Designing a minibinder for Psychrobacter antitermination protein Q

This site on antitermination protein Q from Psychrobacter mixes leucine, valine and isoleucine side chains with charged glutamates and lysines. The chemical problem is to cover the nonpolar surface while leaving the charges either water or a polar partner.

Target sequence: MTYSLDLEVQNLLASWGHWVLADGTGLGYTSPMAMLMRGHVVEKSKPRTTMFITDDEALKIEGLVTILCEHKPLEGKILRLKYIDQMSDRAIAREYLTPLKYGEDSDKQVSSHQAAQLIANAEGFITGLIISKSRHQ

Starting binder, 64 residues: PSPRERARARLREIFPDASDRNIEDALDVYAERGFSPELDGENDAPLADYLAVLLFIVEMRNGQ

Structure prediction before any mutation:
Amino acid sequence: MTYSLDLEVQNLLASWGHWVLADGTGLGYTSPMAMLMRGHVVEKSKPRTTMFITDDEALKIEGLVTILCEHKPLEGKILRLKYIDQMSDRAIAREYLTPLKYGEDSDKQVSSHQAAQLIANAEGFITGLIISKSRHQ
Amino acid sequence: PSPRERARARLREIFPDASDRNIEDALDVYAERGFSPELDGENDAPLADYLAVLLFIVEMRNGQ
Repeated sequence: MTYSLDLEVQNLLASWGHWVLADGTGLGYTSPMAMLMRGHVVEKSKPRTTMFITDDEALKIEGLVTILCEHKPLEGKILRLKYIDQMSDRAIAREYLTPLKYGEDSDKQVSSHQAAQLIANAEGFITGLIISKSRHQ
Repeated sequence: PSPRERARARLREIFPDASDRNIEDALDVYAERGFSPELDGENDAPLADYLAVLLFIVEMRNGQ
């Protein structure tokens, strides 16, 4: 079965994230997490097929991500780590969520499954925005 | 009716103002992904949601 509503949204977000990385000119974006992890090997997400998108297309997607960040700041940050910084769920859990939630020296950890759930919730929020906008006329 | 014809009818029902070009482009994407009989049952809300996402994609690409 190839039902792929989730995959379509994931591919849009991957294309947007690639656009953000490729458009270093004028924006100069450097993730604070990337700066913190400079010189470390961070587990990256499995590569996705991405498509060329225009600036106008990317800005439409970025507008949706901005709404997510305004309503759900943690989920917005994690989505950016996933798609701009291309971190795996496990890396997000270990390198970002665990220290954020429990501090640097705790023996408690956020699992990769918990990170995956937060990412799925963020993607679901974006999906809901797309479906709502389409039906709004 | 074929899976494409049923999906077309759903898109026209839900999005009566969508252009014929955008509807047919969305159906082309649906066909490329493989038609999904389990989405096209009595409860077709999952199909409607999927088609809405595909329509958004093609409208975005066609400058809408």

All structures and binding effects here come from calculation rather than experiment. Each step edits the parent, the best design so far. Residues belong to the binder unless marked as the target's.

1. G34T/S36G/F56Q sharply decreases predicted affinity and yields no reliable pose. In the parent, F56 on helix 4 rests against target L12 and I130, while the loop residues contribute little contact. Placing a polar amide against those nonpolar side chains is a plausible cost, although the loop edits may also matter.

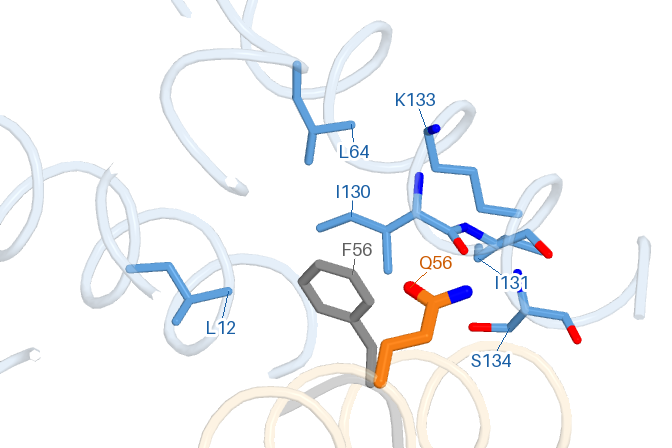
F56Q overlaid on the parent's pose near target L12 and I130, with the old side chain gray, the new one orange and target residues blue. These views use one predicted model apiece and draw its polar contacts as dashes; the description keeps to bonds found in a majority of the models.

2. L39R/R61E underperforms the parent in silico. R61 on helix 4 forms a salt bridge with target E57, which the like-charged E61 only grazes. R39 on helix 3 gains a hydrogen bond to the backbone of target Y3, and V53 reaches target V9, but these gains apparently do not compensate.

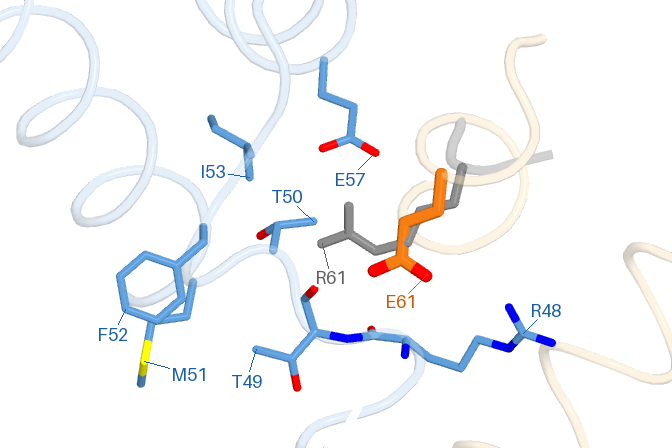
R61E beside target F52, I53 and E57.

3. G34Y/R61V is strongly disfavored by the calculation, leaving the binder's placement uncertain. Valine cannot keep the salt bridge to target E57. G34 has no lasting target contact, but its loop may need glycine's flexibility, so either edit could be responsible.

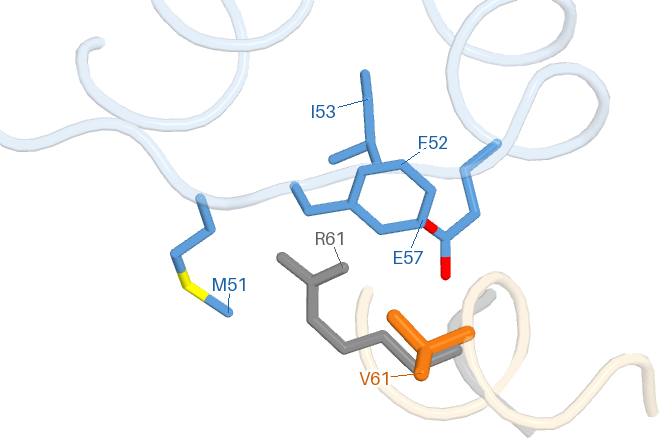
R61V overlaid on the parent's pose near target I53 and E57.

4. F56K/R61N is predicted to destabilize the complex greatly, and no dependable pose emerges. Lysine would bring a charge to target L12 and I130, where phenylalanine packs, while asparagine removes the charge that pairs with target E57.

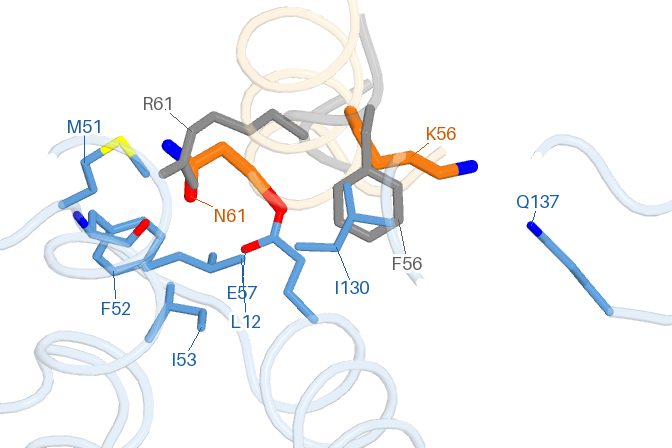
F56K/R61N with target L12, E57 and I130.

5. With P16Y/Y50I/R61K, predicted affinity decreases steeply and the pose is unresolved. Y50 on helix 4 lies along target S4, L5 and E8, a stretch that isoleucine may be too short to cover. Its effect cannot be separated from losing a loop proline or reshaping the positive partner of target E57.

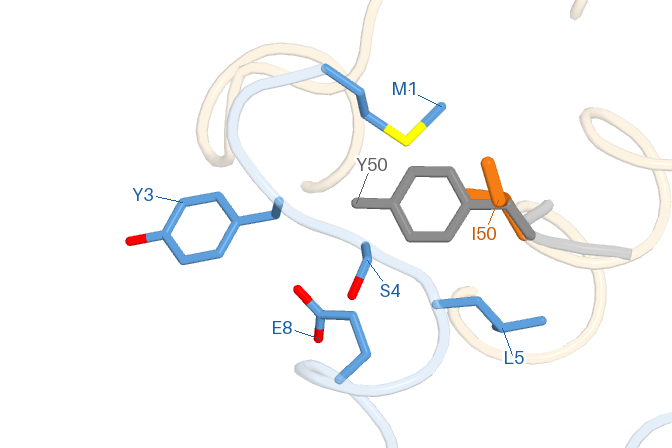
Y50I near target S4, L5 and E8.

6. D49M/F56M/R61A underperforms by a wide margin in silico, with no trustworthy pose. D49 on helix 4 touches target I131 and pairs with target R135. The edits remove the charges needed for the salt bridges to target R135 and E57, along with the ring at position 56.

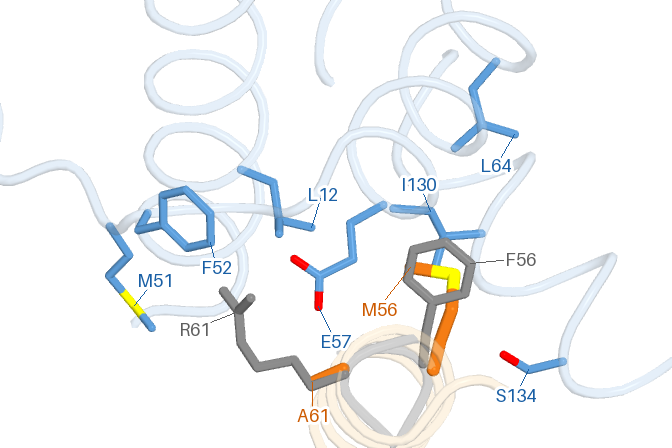
F56M/R61A overlaid on the parent's pose near target L12, E57 and I130.

7. Y50L/Q64Y is heavily disfavored, and the calculation cannot place the binder reliably. Leucine is nonpolar but lacks the ring and hydroxyl that Y50 presents to target S4, L5 and E8. Terminal Q64 only brushes target K60, though a bulkier replacement could carry its own cost.

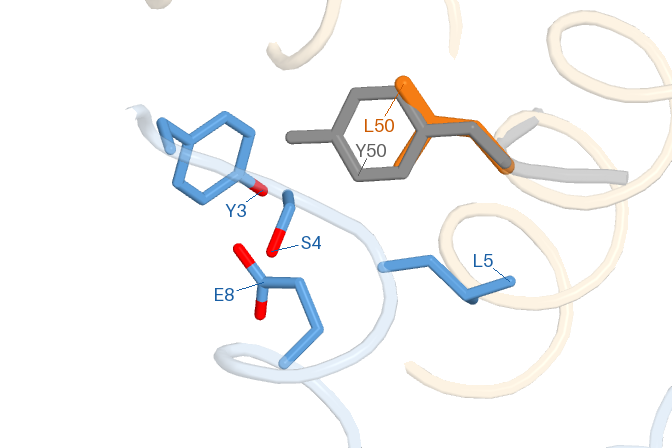
Y50L beside target Y3, S4, L5 and E8.

8. I14R/R33L/L39F brings a large decrease in predicted affinity and no settled pose. Leucine cannot reproduce the salt bridge from R33 on helix 2 to target E8. I14 on helix 1 grazes target R135, which an arginine might repel, while L39 has no regular contact to lose.

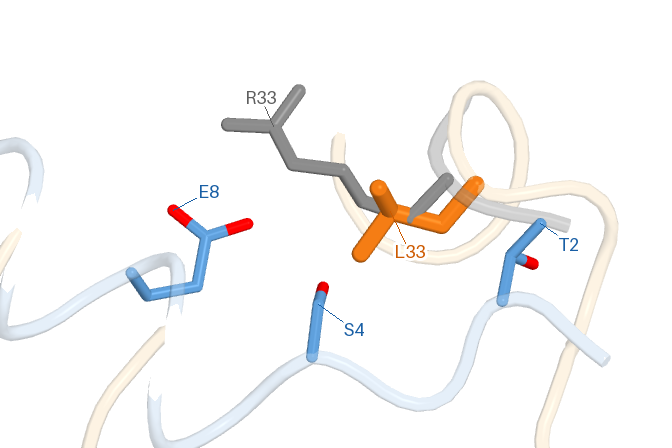
R33L overlaid on the parent's pose near target T2, S4 and E8.

9. E38W/V53Y leaves predicted affinity about level, so the parent stays. V53 on helix 4 touches target L5, and tyrosine also reaches target E8, V9 and I130; W38 on helix 3 makes no lasting contact. The pose shifts, bringing A52 against target I131 but costing R33 and L54 their packing with target E8, among other changes. Gains and losses seem to cancel.

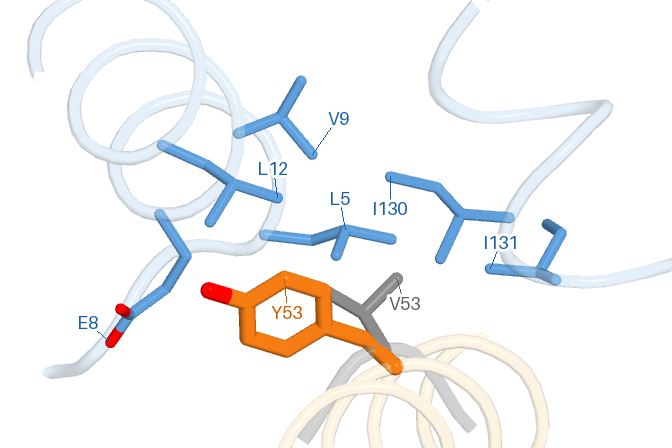
V53Y among target L5, E8, V9 and I130.

10. F35V/P46D outperforms the parent in silico and replaces it. Neither loop position 35 nor position 46 on helix 4 holds a target contact before or after, so contacts do not explain the gain. Removing a proline might help the helix form, but the edits are not tested separately.

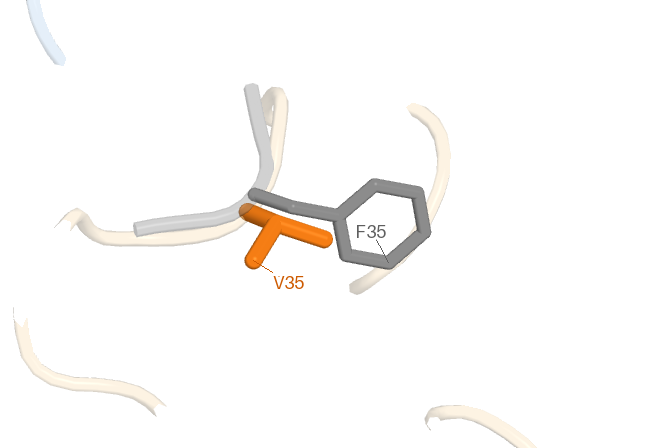
F35V, with no target residue close enough to draw.

11. S36I is essentially neutral in the calculation and is not kept. Neither serine nor isoleucine engages the target consistently from this loop position.

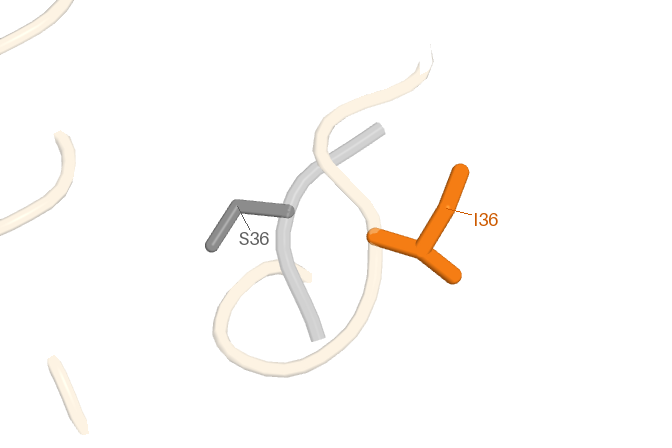
S36I, with no target residue in drawing range.

12. Y30L/E42D/L47F increases predicted affinity, and all three edits carry forward. Where L47 on helix 4 has no regular contact, F47 packs against target Y3 and makes a backbone hydrogen bond to it. L39 and Y50 also close around that tyrosine as R33 leaves it. This cluster plausibly explains the gain, although L30 on helix 2 and D42 on helix 3 may help without touching the target.

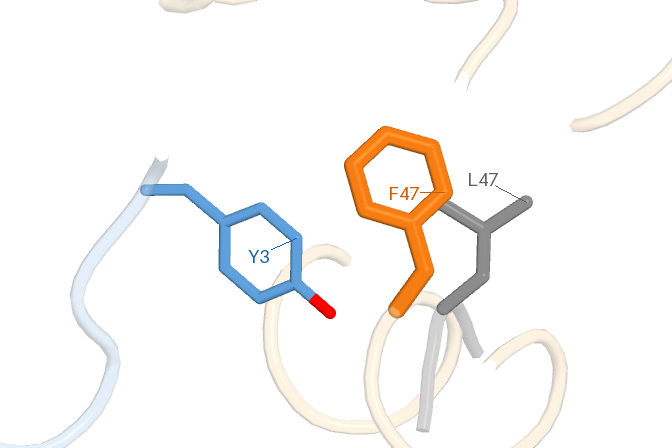
L47F beside target Y3.

13. F47M/V53W/E59N is predicted to destabilize the complex severely. M47 still touches target Y3 but loses the hydrogen bond, W53 exchanges target V9 for target E8, and N59 on helix 4 settles against target Q137. Packing also disappears between R33 and target E8, L39 and target Y3, and Y50 and target S4. Tryptophan may be too bulky where tyrosine is tolerated, or losing the ring at 47 may loosen the cluster.

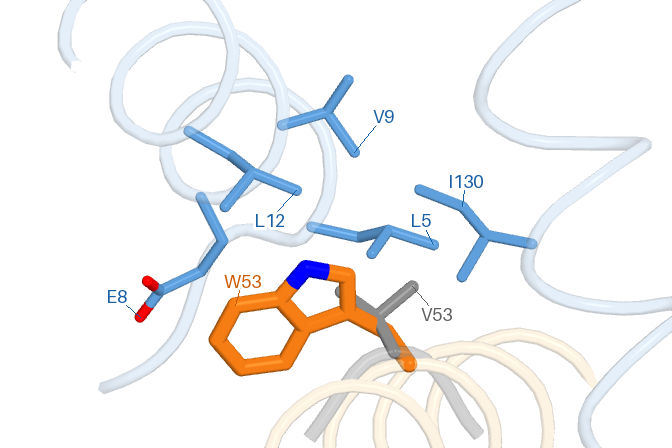
V53W among target L5, E8, V9 and I130.

14. Y50F decreases predicted affinity. In this parent, Y50 hydrogen-bonds to target E8. Phenylalanine stays against target Y3, S4 and E8 but loses that bond and the contact with target L5, while L54 parts from target E8. Because only the hydroxyl is removed, this step points directly to its value.

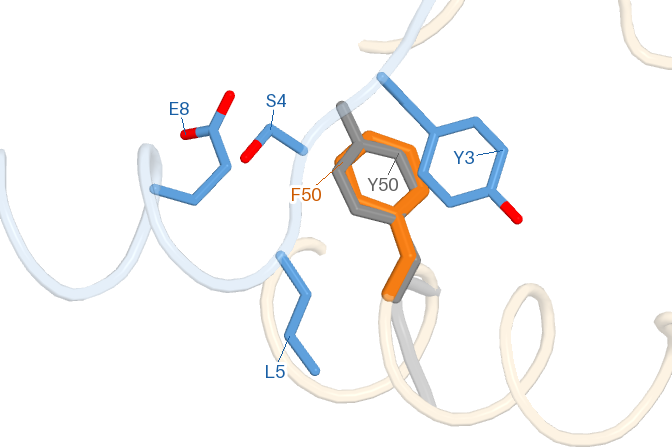
Y50F with target Y3, S4, L5 and E8.

15. D49Y/Y50V/V53L greatly underperforms in silico and gives no credible pose. The edits remove the groups that pair with target R135 and hydrogen-bond to target E8, and enlarge the side chain facing target L5, V9 and I130. The result fits the other replacements of Y50 without isolating a cause.

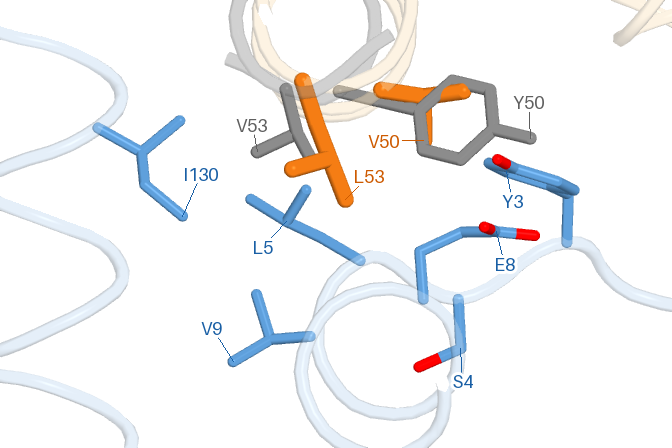
Y50V/V53L near target L5, E8, V9 and I130.

16. D44P is predicted to stabilize the complex and is kept. Neither side chain holds a target contact, although L39 now meets target T2. Position 44 lies at the start of helix 4, where proline's rigid backbone is often tolerated and may help orient the neighboring segment.

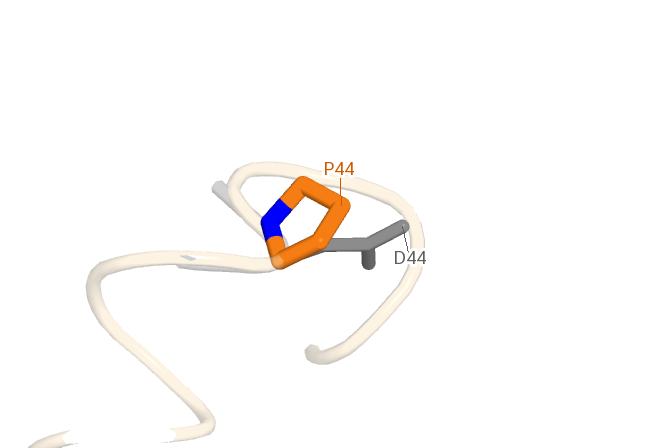
D44P, with no target residue near enough to show.

17. M60Q is strongly disfavored by the calculation. M60 on helix 4 fits against target E57, K60 and I61; glutamine keeps the charged neighbors but loses the isoleucine. The two side chains are similar in size, which suggests that methionine's nonpolar end is what matters.

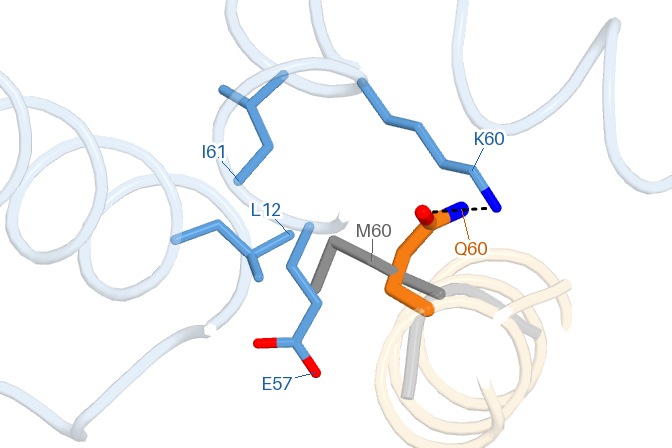
M60Q beside target L12, E57, K60 and I61.

The best design comes from step 16, carries Y30L/F35V/E42D/D44P/P46D/L47F, and far outperforms the start in silico, with a confidently predicted interface.

Final sequence: PSPRERARARLREIFPDASDRNIEDALDVLAERGVSPELDGDNPADFADYLAVLLFIVEMRNGQ

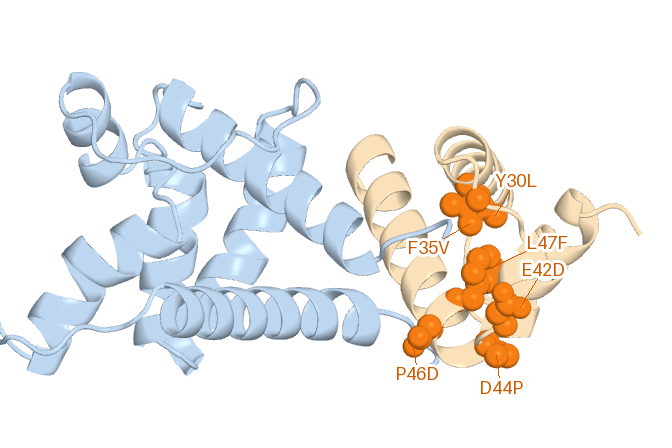
The final complex, with the target pale blue, the binder pale orange and side chains that differ from the start as orange spheres.

The predictions favor an interface carried by helix 4. Its nonpolar face sets V53 against target L5, V9 and I130, F56 against target L12, L64 and I130, I57 against target L12, and M60 against target I61. The clearest evidence, from single edits, supports nonpolar methionine at 60 and tyrosine at 50, whose hydroxyl can bond to target E8.

Combined edits give more tentative support for aromatic rings at 47 and 56, with V35, L39, F47 and Y50 surrounding target Y3, and for R33 opposite target E8. D49 and R61 are retained, although their salt bridges are absent from the final model. Away from the interface, the calculation favors proline at 44.

The predictions argue against polar replacements at 56 and 60, aliphatic residues at 50, and probably a negative charge facing target E57. Extra bulk at 53 brings no computed benefit in the combinations tried, even when it reaches more of the target.